# Antibody variants against a Ruminococcus DUF4352 protein

The target is a DUF4352 domain-containing protein from Ruminococcus: MKKTLGRMLSLLMGGVLLLTAAGCGKKEKGSVRDVNDGAAETTATTKEPRKVDVQTGEVGAEVSVQDVYVTVDKAYLPSYTFTDNDQDIGIIFFQITIRNESDRAISANMLSRSYAIETDGESYPGVTVRSSRFIYRQFGEGTEDFSDPIEIGETRQGYICLEVPADFQVATLMYFPGAGVLDWSEAYTFEFPRAEMEPAPDPVMPF

The starting antibody Fv, with heavy (HC) and light (LC) chains each numbered sequentially: VH: QVQLQQSGTELKKPGASVKISCKATGYTLTDNLAEWIKQRPGHGLEWIGEININTGQTNYNENFKGKATFTANTSSNTVYMQLSSLTSEDSAVYYCARFSFSDYEFYWGQGTLVTVSA VL: DIVMTQSQKFMSTSVGDRVSVTCKASQNISDDLAWYQEKPGQSPKTLIYSATLRRSGVPDRFTGSASGTDFTLTITNVQSEDLAEYFCQQPSKIRLTFGGGTKLEIK

Structure prediction before any mutation:
């Protein structure tokens, strides 16, 4: 919606955000398969919206691409919301399990590019999916927020969080397995009707 | 956009106390936390702690426990910090700050200079 | 606590130059890092949030970058009004922590 437009535009215009985020990895240094060269979006100018090959994922089942295995385990819906410029804003916490059988560590930056959310047919790009400010206050200090790299052979379960309109009826988490190399042509969707979401526990430190 | 208005400059003697106010005005109060930060010349910025304006819950940096006490008046959207047993080490500019979800950043008050001298 | 270290306390440069202010976190904080500009007599002003995202109204000559726990604020085409102290901040952990600051002087 209007408040997320700047962040959606950053995701849709990917070059600005992704170019700056891709600065954390360069091909010439043997970094992950992240393409850090602006050329990944050599001309976003010709876009109608990219065609995304969307596949339905199953909550609790692994999705795998190039030996990275991602499970969306569940979603927690807090009872609280916030008011921002006369809009009510909510947060959803998603519990994610990542098993890294690839040949490289998975950085937090690659994870932050990989998730977006749609609600009720409208897209909201992910907003700081690993923000410890929200995760630690909700679940406690030291909760896994994917801020450390996931090493080769490691399996880790933790949380991401995404902003939603407070009155959403259906949230659809989108996982983009190619986002680490600036490829959003494929997505897996996980649907969470509001009525079926598990309530989040009370936050450890209300905010 | 939120604006934070702090109380004015304070001149104090050692051993006194001081109470600094921070009133939020304007449009957006995105979470209920107010942060307090100390800035001394040559010492950078130090987080003192935070208060939840609605619940009154506080979280203090260990280094400021016993020095700083936070209170809030929810109806006026105002938080307070009291500094007790003032010494020259307490001479600083003190800021309040609040996080904005829509801007994803902290907004800062204008600062309150506290000077402690004999 | 997460210690944020800015190893250069002072930097001197000339109008038109390029400078880089660095900040190192003592542990991984992902990209949850903000850069602030503090001009004499003014409160801190956000330049960069989430390590790389420029605040609305901040000139394009300010850019942020990150590599692991190393963060950089780069100012290209330095202008006389860039005379300020620059500091980093991690806002994501419960305890906020700040770099010690880097004072930029313009020759």
């Amino acid at each position: 919606m209007k408040k997320t437009l700047g962040r959606m535009l950053s995701l849709l215009m990917g070059g600005v955000l992704l170019l700056t985020a891709a600065g954390c990895g360069k091909k010439e240094k043997g970094s992950v398969r992240d393409v850090n060269d602006g050329a990944a979006e050599t001309t976003a100018t010709t876009k109608e919206p990219r065609k995304v090959d969307v596949q339905t994922g199953e909550v609790g089942a692994e999705v795998s691409v190039q030996d990275v295995y991602v499970t969306v385990d569940k979603a927690y819906l807090p009872s609280y919301t916030f008011t921002d410029n006369d809009q009510d804003i909510g947060i959803i916490f998603f519990q994610i399990t990542i098993r890294n059988e690839s040949d490289r560590a998975i950085s937090a930056n690659m994870l932050s590019r990989s998730y977006a959310i749609e609600t009720d047919g409208e897209s909201y790009p992910g907003v700081t999916v690993r923000s410890s400010r929200f995760i630690y206050r909700q679940f406690g200090e030291g909760t896994e927020d994917f801020s450390d790299p996931i090493e080769i052979g490691e399996t880790r379960q933790g949380y991401i969080c995404l902003e939603v309109p407070a009155d959403f009826q259906v949230a659809t988490l989108m996982y983009f397995p190619g986002a680490g190399v600036l490829d959003w042509s494929e997505a897996y969707t996980f649907e969470f009707p509001r009525a079926e979401m598990e309530p989040a526990p009370d936050p450890v430190m209300p905010f | 956009q939120v604006q934070l208005q702090q109380s004015g400059t304070e001149l104090k003697k050692p051993g006194a106390s001081v109470k600094i106010s921070c009133k939020a005005t304007g449009y957006t109060l995105t979470d209920n936390l107010a942060e307090w930060i100390k800035q001394r010349p040559g010492h950078g910025l130090e987080w003192i702690g935070e208060i939840n304006i609605n619940t009154g819950q506080t979280n203090y940096n260990e280094n400021f426990k016993g020095k700083a006490t936070f209170t809030a008046n929810t109806s006026s959207n105002t938080v307070y910090m009291q500094l007790s047993s003032l010494t020259s080490e307490d001479s600083a500019v003190y800021y309040c700050a609040r996080f904005s979800f829509s801007d994803y950043e902290f907004y800062w008050g204008q600062g309150t200079l506290v000077t402690v001298s004999a | 606590d997460i210690v944020m270290t800015q190893s250069q306390k002072f930097m001197s440069t000339s109008v038109g130059d390029r400078v880089s202010v660095t900040c190192k976190a003592s542990q991984n904080i992902s990209d949850d890092l903000a850069w602030y500009q503090e001009k004499p007599g003014q409160s801190p002003k956000t330049l960069i949030y989430s390590a790389t995202l420029r605040r609305s109204g901040v000139p394009d000559r300010f850019t942020g970058s990150a590599s692991g726990t190393d963060f950089t604020l780069t100012i290209t085409n330095v202008q006389s009004e860039d005379l300020a102290e620059y500091f980093c901040q991690q806002p994501s952990k419960i305890r906020l922590t700040f770099g010690g600051g880097t004072k930029l002087e313009i020759k």

All structures and binding effects described here are computed predictions, not measurements.

## 1. HC Thr30, LC Leu53 and LC Ser92

Would lysine in place of HC Thr30, asparagine in place of LC Leu53 and aspartate in place of LC Ser92 be expected to raise or lower binding? Lower it sharply, most likely. In the starting design, Thr30 grazes target Phe82 and Leu53 has no stable contact, while Ser92 rests on target Ser132 and shares a backbone hydrogen bond with target Arg133. The variant has no reliable pose. A charge at that close approach may be costly, but no single mutation can be blamed. The starting design remains the parent sequence.

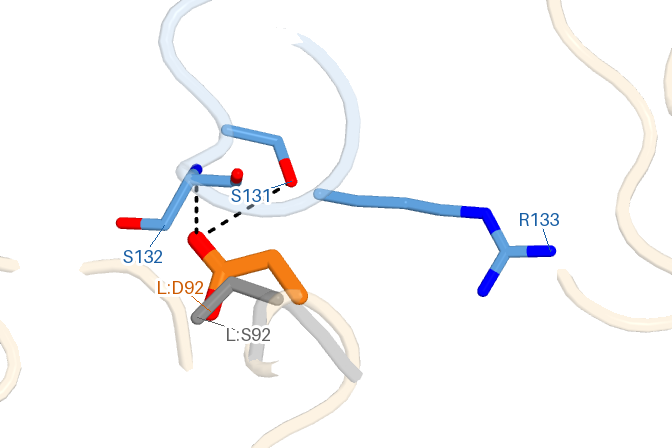
Aspartate in place of LC Ser92, with the old side chain gray, the new one orange and target Ser131, Ser132 and Arg133 blue. Only one of the repeated predictions is pictured each time, with dashes for its possible hydrogen bonds; the text follows the consensus of the predictions, so the two can differ.

## 2. HC Thr30, Ala34 and Tyr104

Do aspartate in place of HC Thr30, methionine in place of HC Ala34 and aspartate in place of HC Tyr104 raise, lower or preserve predicted binding? They lower it, and no dependable pose emerges. Thr30 and Ala34 touch little or nothing, but Tyr104, in CDR-H3, lies against target Thr128 and Phe134 and hydrogen-bonds to target Ser131. Losing its ring is a plausible cause, though not an isolated one. None of the mutations is kept.

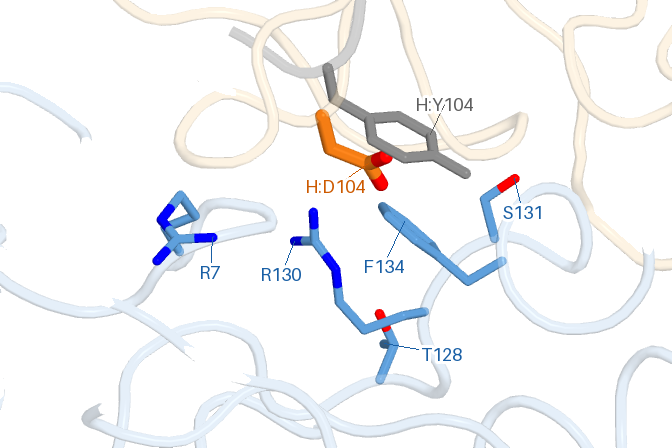
Aspartate in place of HC Tyr104, with target Thr128, Arg130, Ser131 and Phe134.

## 3. HC Thr30, HC Leu33 and LC Leu53

With lysine in place of HC Thr30, tyrosine in place of HC Leu33 and asparagine in place of LC Leu53, is the predicted binder better, worse or equivalent? Better. The pose shifts, and Lys30 now leans on target Phe82 and forms a backbone hydrogen bond to target Asp84. Tyr33 retains leucine's contact with target Arg137 but not with Phe207, while Asn53 just brushes target Arg7. HC Phe101 gains a backbone bond to target Asp84, and HC Tyr104 loses its bond to target Ser131.

Lys30 and Asn53 also appear in variant 1, so the contrast lies in adding Tyr33, keeping LC Ser92, or both. All three mutations enter the parent sequence.

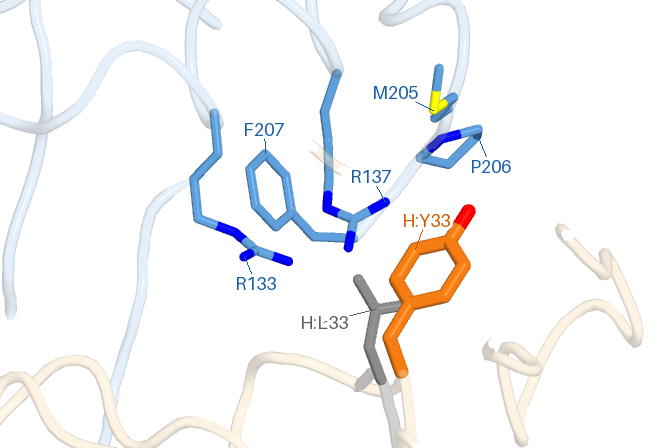
Tyrosine in place of HC Leu33, with target Arg133, Arg137, Pro206 and Phe207.

## 4. LC Leu96

Is predicted binding preserved, improved or reduced with phenylalanine in place of LC Leu96? Greatly reduced. This CDR-L3 leucine only skims target Arg133, and with phenylalanine the complex cannot be placed reliably. So light a contact does not explain the loss. The position usually lies where the two antibody chains meet, so its shape may matter there. Leu96 stays.

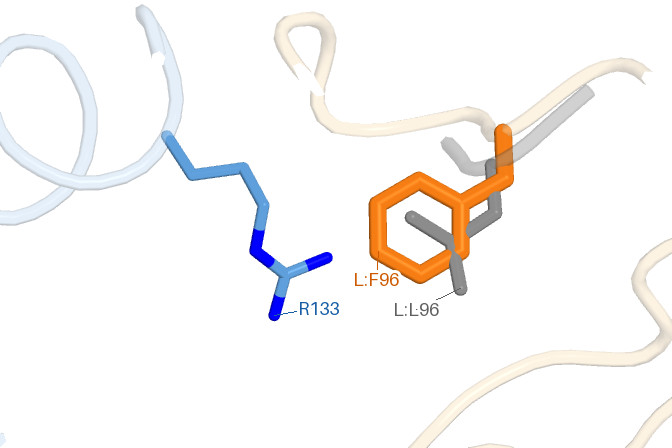
Phenylalanine in place of LC Leu96, beside target Arg133.

## 5. HC Phe106

Would glutamate in place of HC Phe106 be expected to raise or lower binding? Lower it considerably, most likely. Phe106 lightly touches target Arg133, but glutamate forms no lasting contact with the target. The pose moves: HC Asp31 and Glu50 gain salt bridges to target Arg137 and Arg133, respectively, while HC Lys30 and Phe101 lose their bonds to target Asp84 and HC Phe99 leaves target Phe134. The ring may support CDR-H3 in a way a charged group cannot, and it is retained.

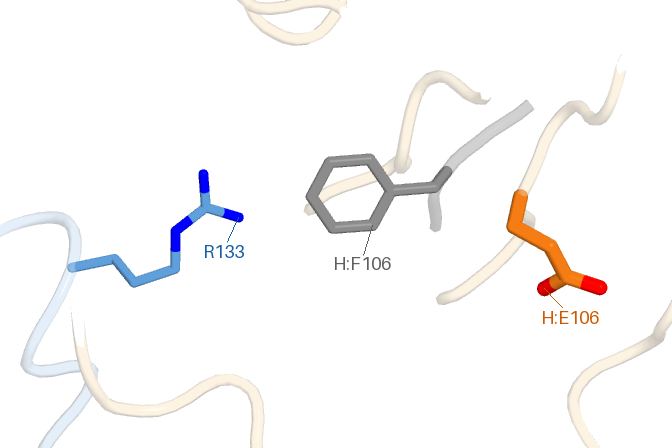
Glutamate in place of HC Phe106, with target Arg133.

## 6. LC Leu96

Does isoleucine in place of LC Leu96 raise, lower or preserve predicted binding? It lowers it steeply. Leucine's glancing contact with target Arg133 gives way to a model with no trustworthy pose. Isoleucine is the same size but branches nearer the backbone, which suggests that shape matters here beyond bulk. The mutation is dropped.

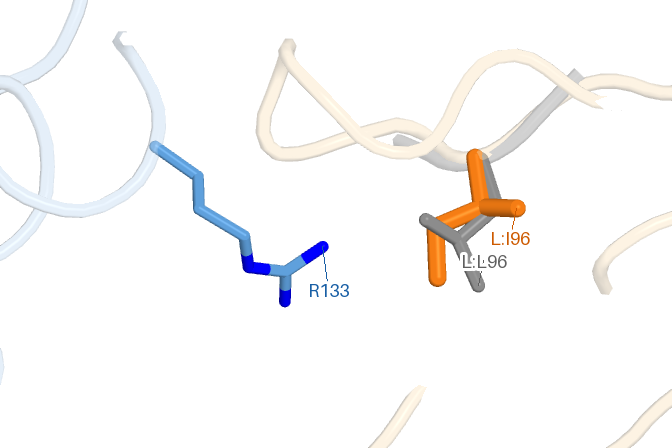
Isoleucine in place of LC Leu96, laid onto the parent's pose beside target Arg133.

## 7. LC Leu96

Does tryptophan in place of LC Leu96 make a better, worse or equivalent binder? A far worse one, by prediction. An indole could in principle stack on target Arg133, yet no settled pose results. Three hydrophobic replacements now fare badly, pointing to a close fit around leucine, which stays.

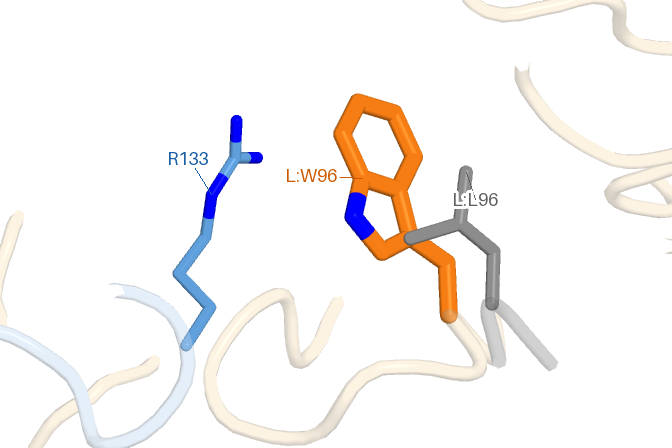
Tryptophan in place of LC Leu96, beside target Arg133.

## 8. LC Lys93

Is predicted binding preserved, improved or reduced with leucine in place of LC Lys93? Strongly reduced. The lysine both lies along target Tyr136 and hydrogen-bonds to it, whereas the leucine variant has no dependable pose. Leucine offers a nonpolar surface but lacks the reach and amino tip that this site seems to favor. Lys93 is kept.

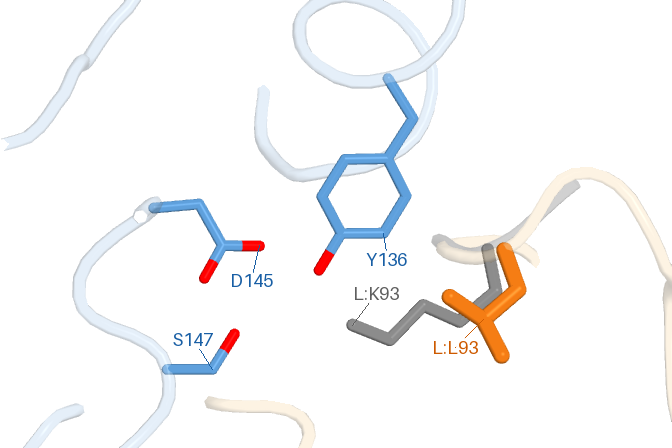
Leucine in place of LC Lys93, with target Tyr136, Asp145 and Ser147.

## 9. LC Ile94

Would leucine in place of LC Ile94 be expected to raise or lower binding? Lower it a great deal, most likely. Ile94 nestles among target Tyr136, Arg137, Glu141 and Met205, and with leucine the docking becomes uncertain. Moving one branch may spoil a fit against four neighbors or alter the loop's shape. The parent sequence is unchanged.

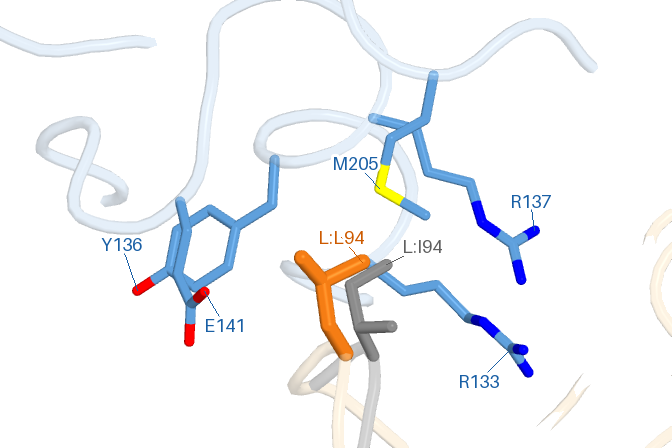
Leucine in place of LC Ile94, with target Tyr136, Arg137, Glu141 and Met205.

## 10. LC Pro91

Does leucine in place of LC Pro91 raise, lower or preserve predicted binding? It raises it. Proline's backbone hydrogen-bonds to target Arg133; leucine's bonds to target Ser131 instead, and the residue presses against Arg133. LC Ile94 also reaches that arginine, while HC Phe101 loses touch with target Phe207. Removing the proline ring may let CDR-L3 settle more closely on this helix. Leu91 is carried forward.

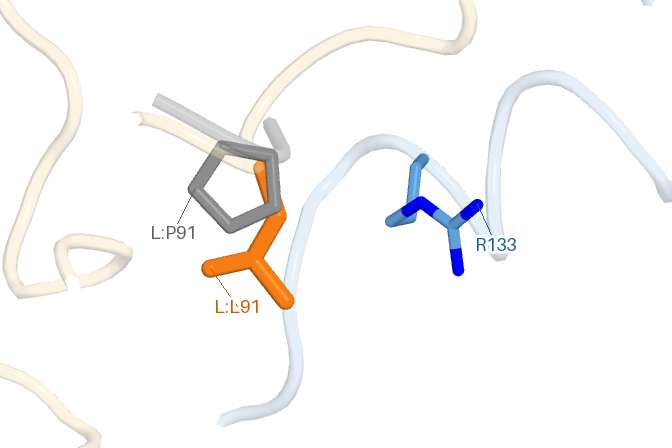
Leucine in place of LC Pro91, beside target Arg133.

## 11. HC Tyr27

With leucine in place of HC Tyr27, is the predicted binder better, worse or equivalent? Much worse. This CDR-H1 tyrosine rests on target Asp84 and Asn85, and the variant yields no reliable pose. A flat ring with a polar tip may suit those residues better, or may brace its own loop. Tyr27 remains.

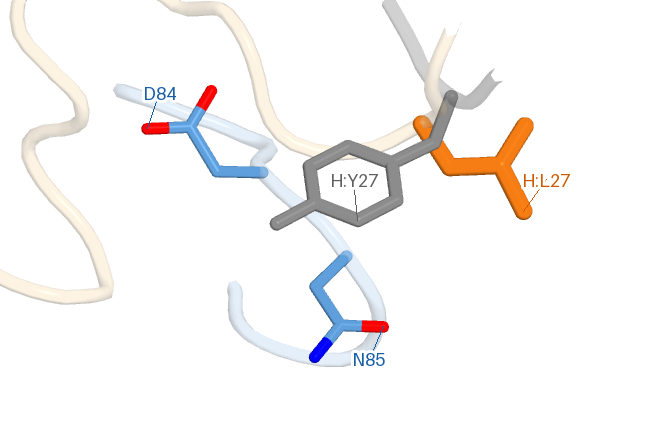
Leucine in place of HC Tyr27, laid onto the parent's pose near target Asp84 and Asn85.

## 12. LC Ser30

Is predicted binding preserved, improved or reduced with lysine in place of LC Ser30? Improved. The CDR-L1 serine hardly reaches target Ser112, whereas lysine hydrogen-bonds to target Ser132 and the backbone of Asp145 and lies against Ser147. The pose shifts, adding bonds from LC Asp31 to target Asn109 and Ser112, and from LC Asp32 to the backbone of target Ser132. HC Gln57 leaves target Met205, and LC Ile94 stops packing on target Arg133. A long hydrogen-bond donor appears to help anchor the loop. Lys30 joins the parent sequence.

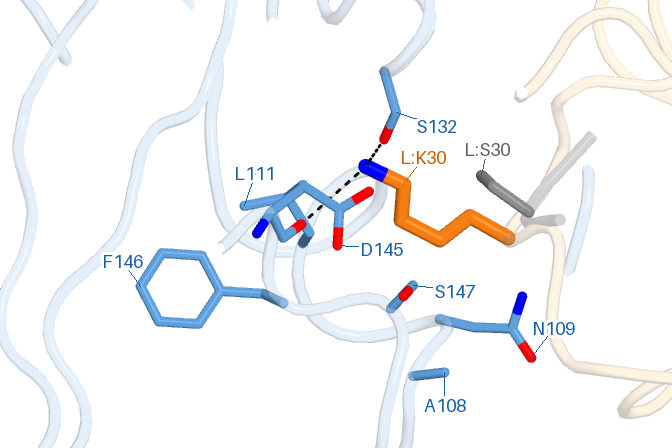
Lysine in place of LC Ser30, with target Ser132, Asp145 and Ser147.

## 13. LC Asp32, Ser92 and Lys93

Would serine in place of LC Asp32, proline in place of LC Ser92 and arginine in place of LC Lys93 be expected to raise or lower binding? Lower it severely, most likely. In the parent, Asp32 engages target Ser131 and Ser132, Ser92 and Lys93 make backbone bonds to target Arg133, and Lys93 holds target Tyr136. The variant has no credible pose. Serine is shorter than aspartate, proline lacks a backbone NH, and arginine has a broader tip than lysine, so any could contribute. All three are discarded.

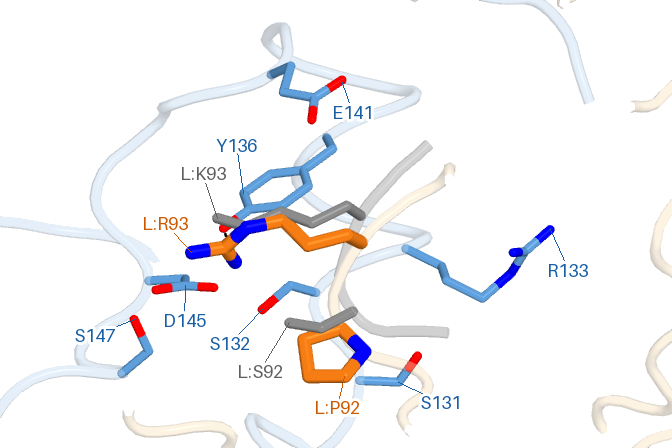
Arginine in place of LC Lys93 and proline in place of LC Ser92, with target Ser132, Arg133 and Tyr136.

## 14. HC Tyr104

Does leucine in place of HC Tyr104 raise, lower or preserve predicted binding? It lowers it. Tyrosine touches target Arg130 and Phe134 and hydrogen-bonds to the backbone of Ser131; leucine keeps only Arg130. HC Asn32 gains a bond to target Phe207, but HC Leu29 and Asp31 lose contacts. Consistent with variant 2, the site seems to favor a ring bearing a hydroxyl, and Tyr104 stays.

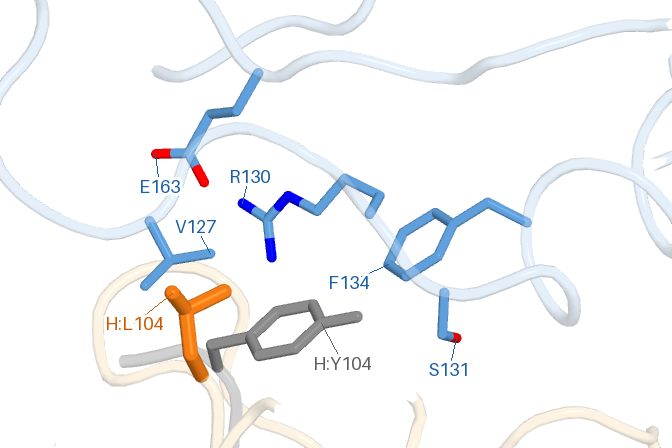
Leucine in place of HC Tyr104, with target Arg130, Ser131 and Phe134.

## 15. LC Lys30

Does asparagine in place of LC Lys30 make a better, worse or equivalent binder? A worse one, by prediction. Lysine's contacts with target Ser132, Asp145 and Ser147 give way to a faint touch on Ala108 and Asn109. The pose shifts, and although LC Asn28 gains a bond to target Ser147, several CDR-H1 contacts go. Like serine, asparagine is uncharged and probably too short. Lys30 is retained.

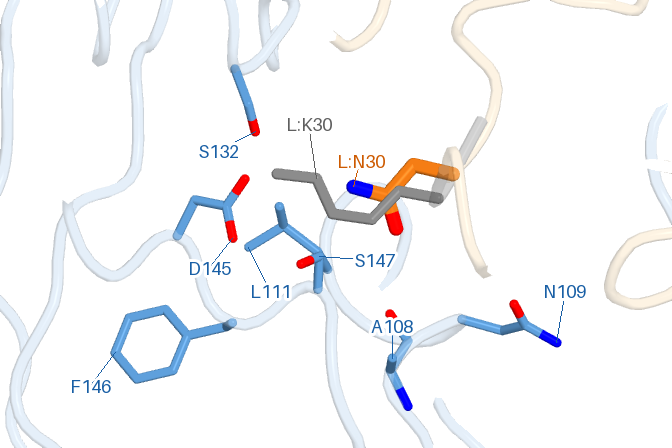
Asparagine in place of LC Lys30, with target Ala108, Asn109, Ser132, Asp145 and Ser147.

## What the predictions favor

Variant 12 is best overall, with a confidently modelled interface and predicted binding far better than at the start. It carries HC Lys30 and Tyr33 and LC Lys30, Asn53 and Leu91.

Its sequence is: VH: QVQLQQSGTELKKPGASVKISCKATGYTLKDNYAEWIKQRPGHGLEWIGEININTGQTNYNENFKGKATFTANTSSNTVYMQLSSLTSEDSAVYYCARFSFSDYEFYWGQGTLVTVSA VL: DIVMTQSQKFMSTSVGDRVSVTCKASQNIKDDLAWYQEKPGQSPKTLIYSATNRRSGVPDRFTGSASGTDFTLTITNVQSEDLAEYFCQQLSKIRLTFGGGTKLEIK

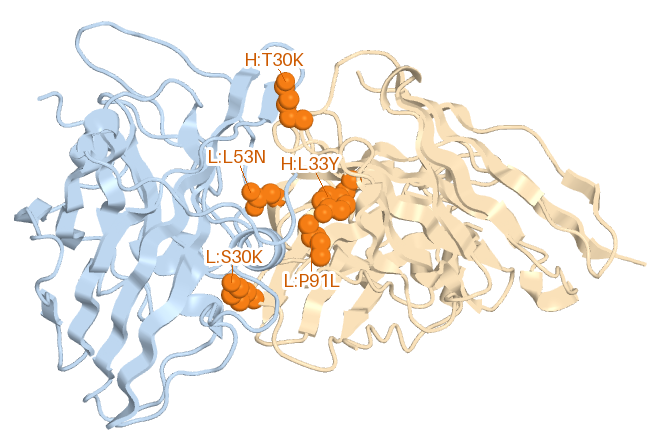
The final complex, with the target pale blue, the binder pale orange and side chains that differ from the start as orange spheres.

The modelled interface centers on the target helix from Ser132 to Arg137. Its two arginines pair with HC Glu35 and Glu50, while target Phe134 meets the aromatic HC Phe99, Phe101 and Tyr104. Of these five antibody residues, only Tyr104 is varied. Along CDR-L3, the predictions favor leucine over proline at 91, an intact Ser92 backbone bond, Lys93 against target Tyr136, and the particular shapes of Ile94 and Leu96. At the edges, they favor a long, positive donor at LC 30 and tyrosine at HC 27. HC Lys30, HC Tyr33 and LC Asn53 are supported only as a group.

The predictions disfavor replacing HC Tyr27, Tyr104 or Phe106 with the nonaromatic residues tried, shortening LC Lys30 or Lys93, and even swapping leucine and isoleucine at LC 94 or 96. Light contact with the target does not make a position safe to change.